Interviewer: The target is a MobA/VirD2-like nuclease domain-containing protein from Eubacteriales.

Target sequence: MAITKIHPIKSTLNLAIDYIVNGDKTDEQLLVSTHKCHQSTAHTQFLRTRVEAGTKGTVLARHLIQYFLPGETTPETAHRIGLELCKKILKDEYEFVLSTHIDKGHIHNHIIFNNVNMVTRKCYQSNKKSYHKIRYQSDKLCKEN

Starting minibinder: SDSEEDEEFERNQEEFEKKMIELMKIRAEIQKLKAEGGDDPENKKEIKKLKKKAKKIWDEILAIP

Structure prediction before any mutation:
């Protein structure tokens, strides 16, 4: 199974994206996928989407982590689980970057997604209800894989 | 109540964000030391210390409700 955590990103979006896509190259393996953005320009694309939507408020993006227990998964399976989780929660309506970090048997997913829905132009609502959905979907996907 | 649970949830997210920022800074310092000479004994010692601190922060993040 996986432990899930989520937090807002208010001012460090380019640092957060750099962290998850580059990691520590000498100590970690990385698998990276993106949706509706390019890895090298995701920060600028997120900000452009916010401007075009007329978004107000301080939250730029959300950082979601799935931490897998040792021995529970493989890199490819964890990455596929992360992609399916994004599909279930974000419904192809949000720009995101997914990175799977593999460090000496410790596997975790990092997902950074825009706070703005590209279709509705509304902000993602982060509350206990939406967090329960994420945990539920993560656990379900882990059991299925 | 739902309102009190949402406020606690927000406080937990803010704590997680602060710890994640700290973790990103530690990772950047490790990368800097490796670029300056990862084989240097003094850099290896500092990297080991920083990795230990990073692990502690990860454990704290995972413990947040």
């Amino acid at each position: 199974m996986a432990i899930t955590k989520i937090h807002p990103i208010k001012s460090t979006l380019n640092l957060a994206i750099d962290y998850i896509v580059n990691g520590d190259k000498t100590d970690e393996q990385l698998l990276v996928s993106t949706h509706k953005c390019h890895q090298s320009t995701a920060h600028t694309q997120f900000l452009r989407t916010r401007v075009e939507a007329g978004t107000k408020g301080t939250v730029l993006a959300r950082h979601l982590i799935q931490y897998f227990l040792p021995g529970e998964t493989t890199p490819e399976t964890a990455h596929r689980i992360g992609l399916e989780l994004c599909k279930k929660i974000l419904k192809d309506e949000y720009e995101f970057v997914l990175s799977t970090h593999i460090d000496k048997g410790h596997i975790h997913n990092h997902i950074i997604f825009n706070n703005v829905n590209m279709v509705t132009r509304k902000c993602y609502q982060s509350n206990k209800k939406s967090y329960h959905k994420i945990r539920y979907q993560s656990d379900k996907l882990c059991k299925e894989n | 109540s739902d309102s009190e649970e949402d406020e606690e949830f927000e406080r937990n997210q803010e704590e997680f964000e602060k710890k994640m920022i700290e973790l990103m800074k530690i990772r950047a310092e490790i990368q800097k030391l490796k670029a300056e000479g990862g084989d240097d004994p003094e850099n290896k010692k500092e990297i080991k210390k920083l990795k230990k601190k990073a692990k502690k922060i990860w454990d704290e993040i995972l413990a947040i409700p």

Designer: Every structure and binding outcome here is a prediction, with no affinity measurement behind it.

Interviewer: The first round makes Q13Y, R27K and W58V in the binder. What happens?

Designer: The design ranks far worse, and the binder cannot be placed reliably. Originally, Q13 on its first helix lies against target I6, H7 and P8 and hydrogen-bonds to S126, while R27 meets target Y19 and E28. On the second helix, W58 covers target I65, H108 and H110. Without a trustworthy structure, no single mutation can be blamed.

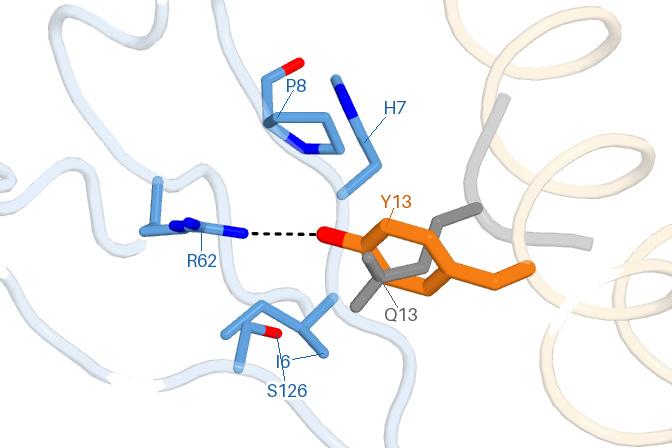
Q13Y near target I6, H7, P8, R62 and S126, with the old side chain gray, the new one orange and target residues blue. The close-ups each come from a single predicted structure, whose polar contacts are dashed; the discussion ignores those that don't recur across predictions.

Interviewer: Back on the starting design, what about E5K and R27L?

Designer: Binding is predicted to weaken. Both first-helix positions give up salt bridges, 5 to target K128 and 27 to target E28, although leucine still touches Y19. Putting lysine beside another lysine may add repulsion.

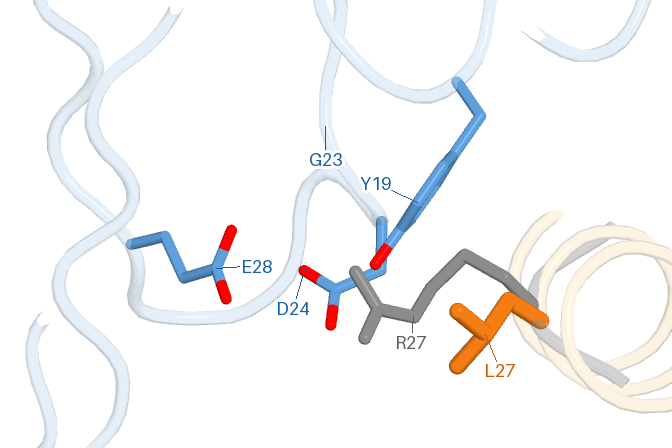
R27L with target Y19, G23, D24 and E28.

Interviewer: And M20F with K51R?

Designer: The modelled interface improves, making this the best design so far. In the first helix, phenylalanine keeps methionine's contacts with target H7, Y19 and H63 and adds A16, so a rigid ring plausibly fills this aromatic site better. In the second, arginine trades lysine's salt bridge to target D27 for one to D24, also bonding to that residue's backbone and touching K25. Either mutation could supply the gain, and both carry forward.

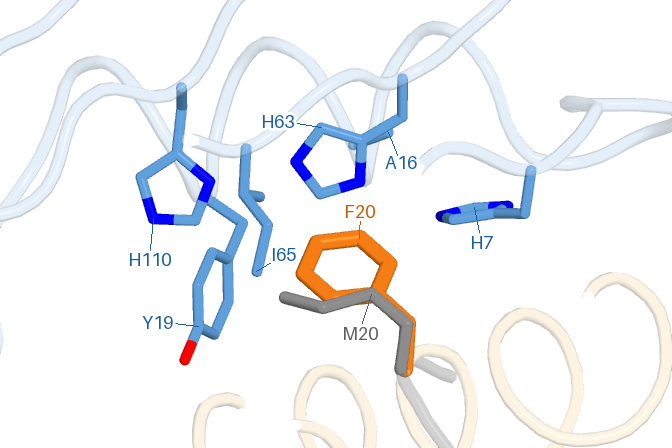
M20F among target H7, A16, Y19, H63, I65 and H110.

Interviewer: What do M24L, R27Y and W58D do on that background?

Designer: The ranking hardly moves, so they are not kept. Leucine at first-helix position 24 touches the same target L15, A16 and Y19 as methionine. Tyrosine at 27 replaces arginine's backbone hydrogen bonds with one to target D18 and reaches L15. Aspartate at 58 loses tryptophan's contacts, perhaps offset by gains elsewhere.

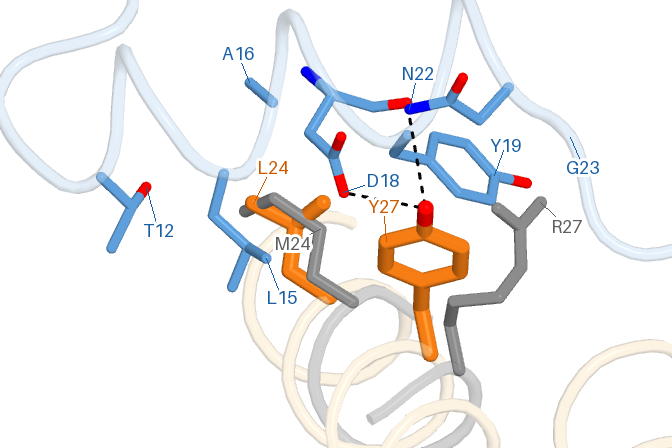
R27Y and M24L near target L15, A16, D18 and Y19.

Interviewer: How about Q13E, F16G and L62A?

Designer: This is a better predicted binder and becomes the best design so far, with all three carried forward. Glutamate at 13 forms a salt bridge with target R62, which neutral glutamine cannot, and hydrogen-bonds to S126. Glycine at first-helix position 16 gives up the ring's contacts with target K5, I6 and I65 and only grazes H7. Alanine at second-helix position 62 still meets target Y67. The new charge pair is an appealing explanation, but it is not isolated.

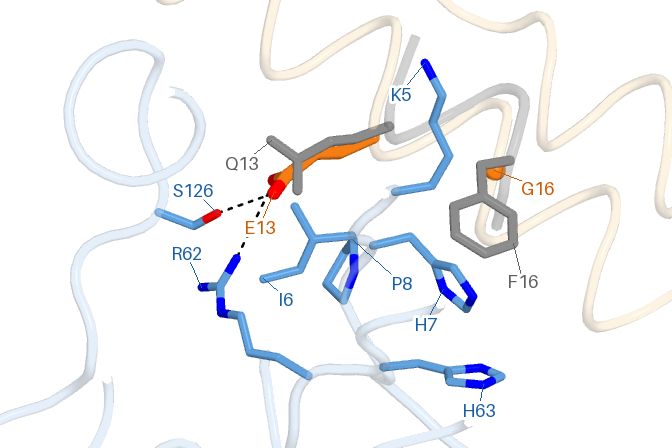
Q13E and F16G near target K5, I6, H7, P8, R62 and S126.

Interviewer: Next come E10Q, M24L and W58D.

Designer: Predicted binding is essentially unchanged, and they are set aside. First-helix position 10 has no lasting target contact either way, and leucine at 24 adds target Y19. Aspartate at 58 exchanges tryptophan's contacts with target Y19, I65 and H110 for hydrogen bonds to Y67 and H108. That patch seems able to accept polar partners too.

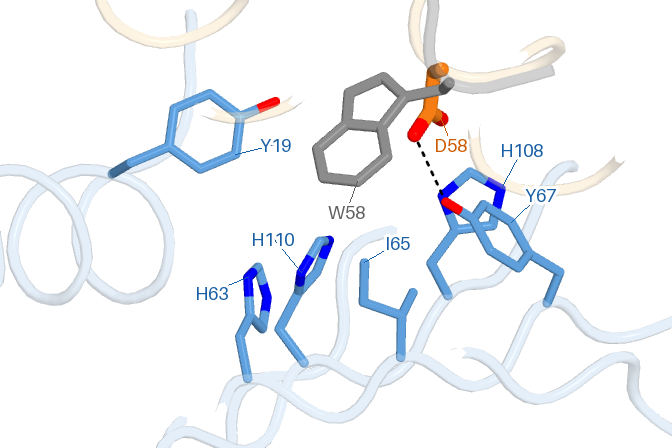
W58D with target Y19, I65, Y67, H108 and H110.

Interviewer: What about F9I and E17L, both in the first helix?

Designer: The design ranks about level, so neither is adopted. Isoleucine keeps phenylalanine's contacts with target N127, K128 and Y131, missing only S126, which suggests that nonpolar bulk can stand in for the ring. Leucine at 17 stays against target P8 and K10 but loses H7 and the hydrogen bond to K10's backbone.

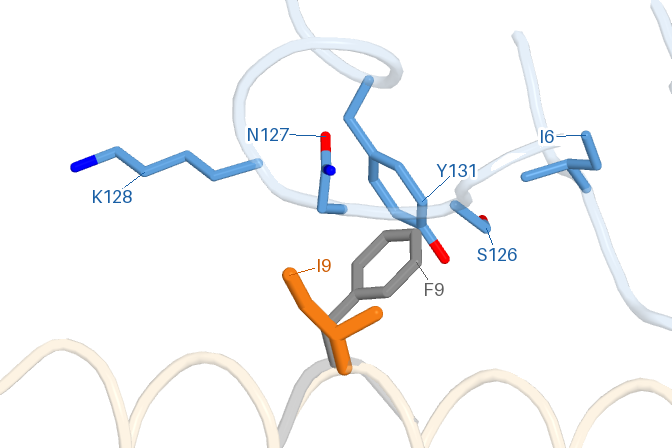
F9I beside target S126, N127, K128 and Y131.

Interviewer: And R27K, K34R and I61A?

Designer: The modelled interface deteriorates. Lysine at 27 still bonds to the target's backbone but leaves D24, with which arginine at first-helix position 34 forms a salt bridge. Alanine at second-helix position 61 scarcely reaches target K5, where isoleucine rested. Binder I30 and R51 also lose contacts with the target's D24 and K25, so lost packing may outweigh the added charge pairing.

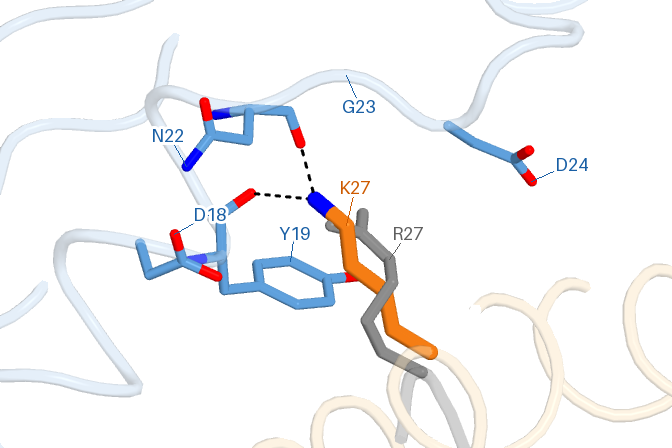
R27K near target Y19, N22, G23 and D24.

Interviewer: What follows from E13Q with R27A?

Designer: It is a poorer predicted binder. Glutamine keeps the hydrogen bond to target S126 but loses the R62 salt bridge and the P8 contact. Alanine still touches target Y19, but no longer D24 or the N22 backbone. This fits a useful charge at 13, though truncating 27 could equally be responsible.

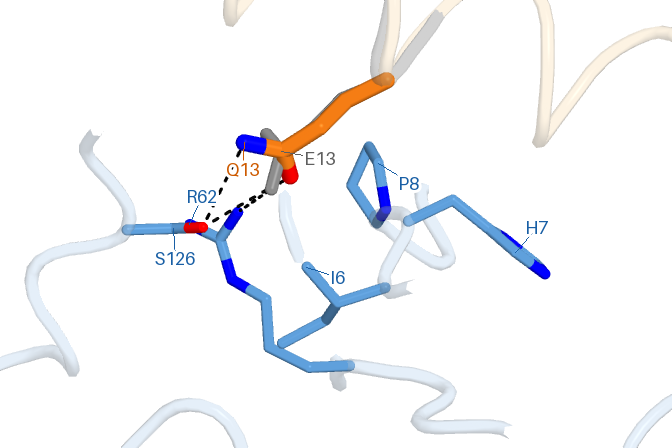
E13Q with target I6, H7, P8, R62 and S126.

Interviewer: How do F20Y and I61E fare?

Designer: Predicted binding weakens sharply. Tyrosine at 20 loses target Y19 and picks up I9, as though the extra hydroxyl displaces the ring. Glutamate at 61 only skims target K5, forming no salt bridge to replace isoleucine's nonpolar contact. Either could be costly.

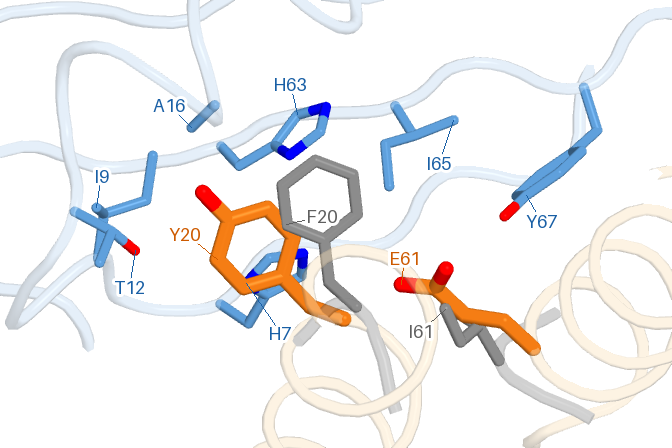
F20Y and I61E near target H7, I9, A16, H63, I65 and Y67.

Interviewer: And E14Y with K34N?

Designer: The pair ranks worse. First-helix position 14 is hardly involved with the target before or after. The shorter asparagine at 34 loses lysine's hydrogen bond to the target's D24 backbone, and binder R27, I30 and R51 lose contacts with the same loop. A looser hold there is the likelier cause.

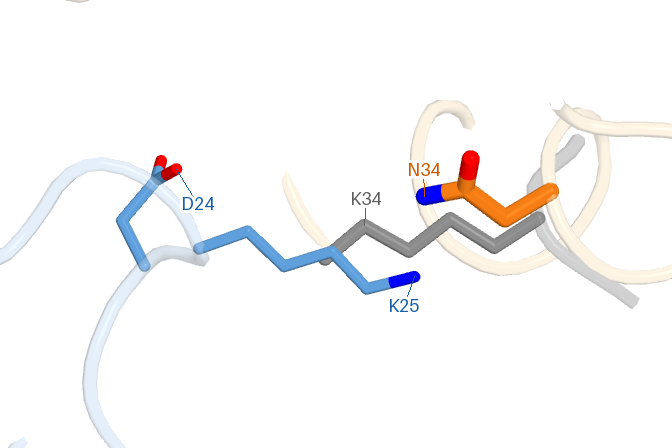
K34N beside target D24 and K25.

Interviewer: What about R27Y and W58D by themselves?

Designer: The modelled interface is about as good, and the best design so far stands. Tyrosine gives up target N22 and D24 but lies along L15, D18 and Y19, hydrogen-bonding to D18. Aspartate retains only target Y67. Tyrosine may be large enough to find replacement contacts, and tryptophan again looks replaceable.

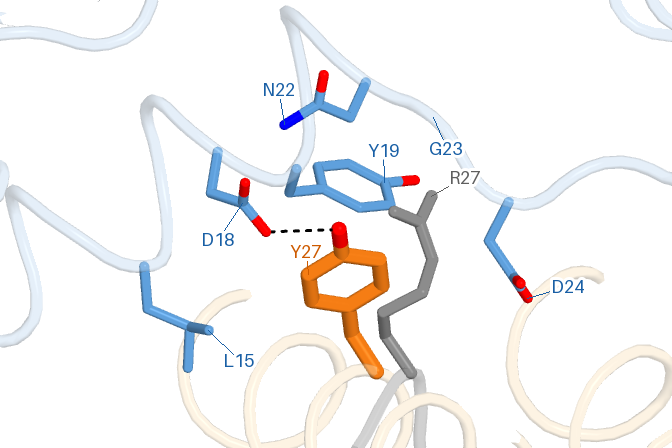
R27Y with target L15, D18, Y19, N22 and D24.

Interviewer: Now E17M and R27S?

Designer: These are predicted to weaken binding. Methionine keeps glutamate's contacts with target H7, P8 and K10, minus the backbone hydrogen bond. Serine retains only target Y19. Because the design with leucine at 17 loses that bond and holds level, the shortened side chain at 27 is the stronger suspect.

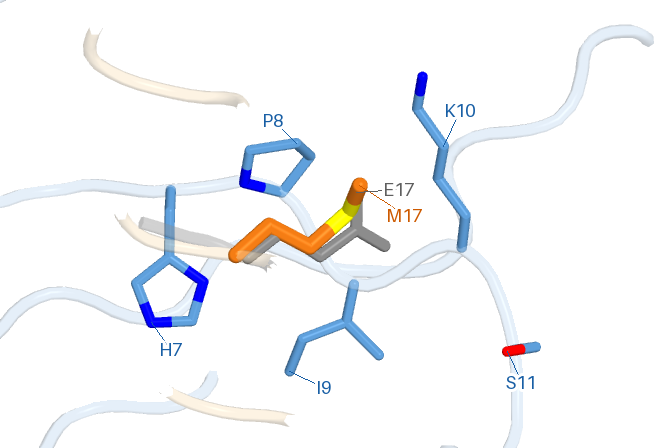
E17M along target H7, P8, I9 and K10.

Interviewer: What happens with F20H and R51H?

Designer: The result is a much poorer predicted binder. The smaller, more polar ring at 20 loses target A16, Y19 and H63, touching just H7 and I9. Histidine at 51 remains beside target D24 and K25 without arginine's salt bridge or hydrogen bond. Two likely anchors are disturbed together.

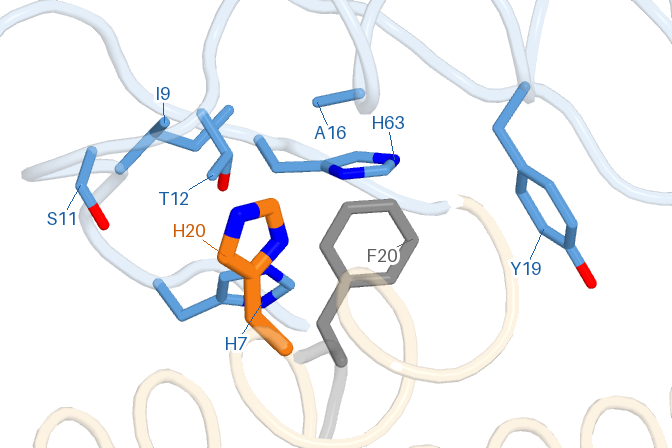
F20H near target H7, I9, A16, Y19 and H63.

Interviewer: And E13I, E17Y and R27Q?

Designer: The design ranks worse. Isoleucine at 13 cannot make glutamate's polar links to target R62 and S126. Tyrosine at 17 preserves the old contacts and adds target I9, while glutamine at 27 leaves D24 and shifts its backbone bond from N22 to G23. The losses at 13 and 27 probably outweigh the extra packing.

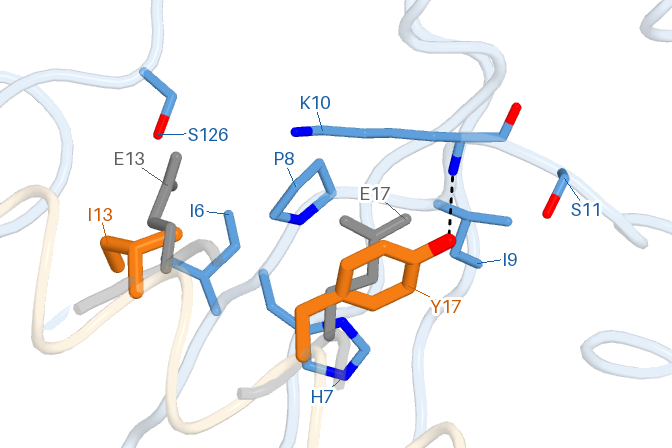
E17Y and E13I near target I6, H7, P8, I9, K10 and S126.

Interviewer: How about F20Q with I64Q?

Designer: The modelled interface deteriorates greatly. Glutamine at 20 keeps target H7 and H63 but loses A16 and Y19. Position 64, in the binder's tail, hydrogen-bonds to target K5 through its backbone with either side chain, which points toward the missing ring as the main cost.

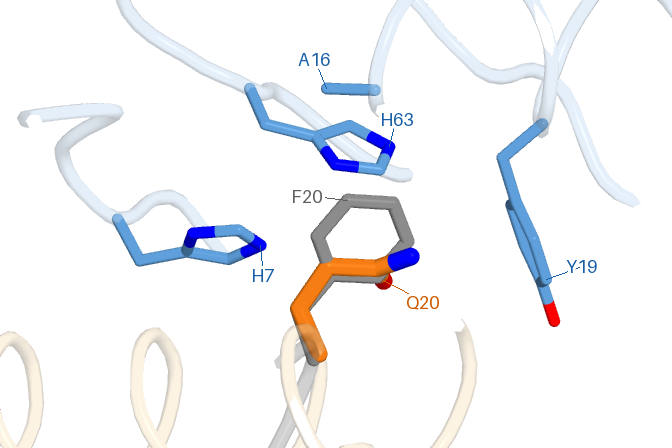
F20Q among target H7, A16, Y19 and H63.

Interviewer: And F9N with I64Y?

Designer: That ranks far worse. Asparagine at 9 abandons target S126, N127 and Y131 and only brushes K128. Tyrosine at 64 keeps the backbone bond to target K5 and adds packing there. Given that isoleucine is tolerated at 9, the likely problem is a small polar residue leaving that patch uncovered.

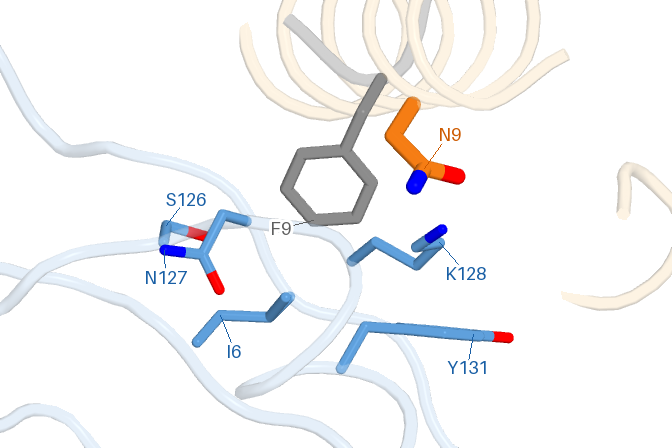
F9N beside target S126, N127, K128 and Y131.

Interviewer: What do F9T, G16Q and F20V give?

Designer: Binding is predicted to weaken greatly. Threonine at 9 makes only a glancing contact with target K128, and valine at 20 reaches only H7, so being nonpolar seems insufficient there. Glutamine at 16 gains contact with target K5 and a hydrogen bond to H7, which apparently cannot compensate for both lost rings.

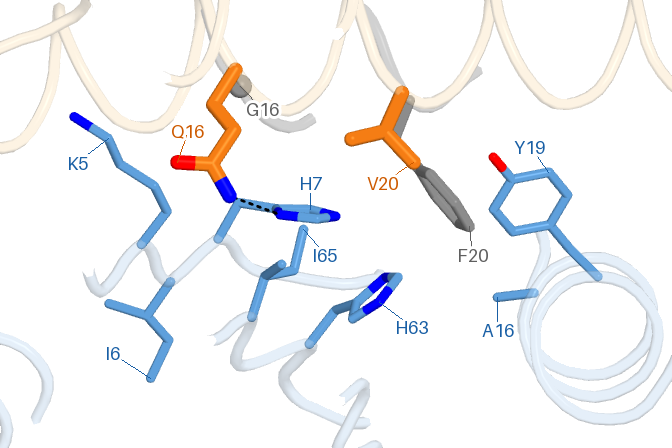
F20V and G16Q near target K5, H7, A16, Y19 and H63.

Interviewer: Which design is best overall?

Designer: The one from round five, carrying Q13E, F16G, M20F, K51R and L62A. It ranks far better than the start, with a confidently predicted interface.

Final sequence: SDSEEDEEFERNEEEGEKKFIELMKIRAEIQKLKAEGGDDPENKKEIKKLRKKAKKIWDEIAAIP

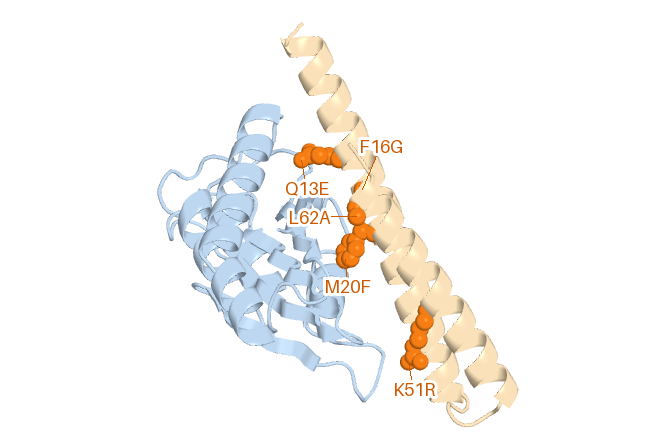
The final complex, target pale blue and binder pale orange, with side chains that differ from the start as orange spheres.

Interviewer: So what does this target want from a binder?

Designer: The predictions favor phenylalanine at binder position 20, among target H7, A16, Y19 and H63, and a sizeable nonpolar residue at 9, against target N127, K128 and Y131. They favor glutamate at 13, facing target R62, and arginine at 51 with lysine at 34, holding the target's D24 loop. Position 27 does best with arginine or tyrosine along target Y19. Isoleucine at 61 and the backbone of 64 engage target K5.

There seems to be more freedom elsewhere in the binder: 16 can be glycine, and designs with leucine at 17 or 24, or aspartate at 58, hold level. The predictions argue against smaller or more polar replacements at 20, small polar residues at 9, short side chains at 27, and removing the charges at 13, 34 or 51. Since the mutations come in combinations, each of these preferences remains an inference.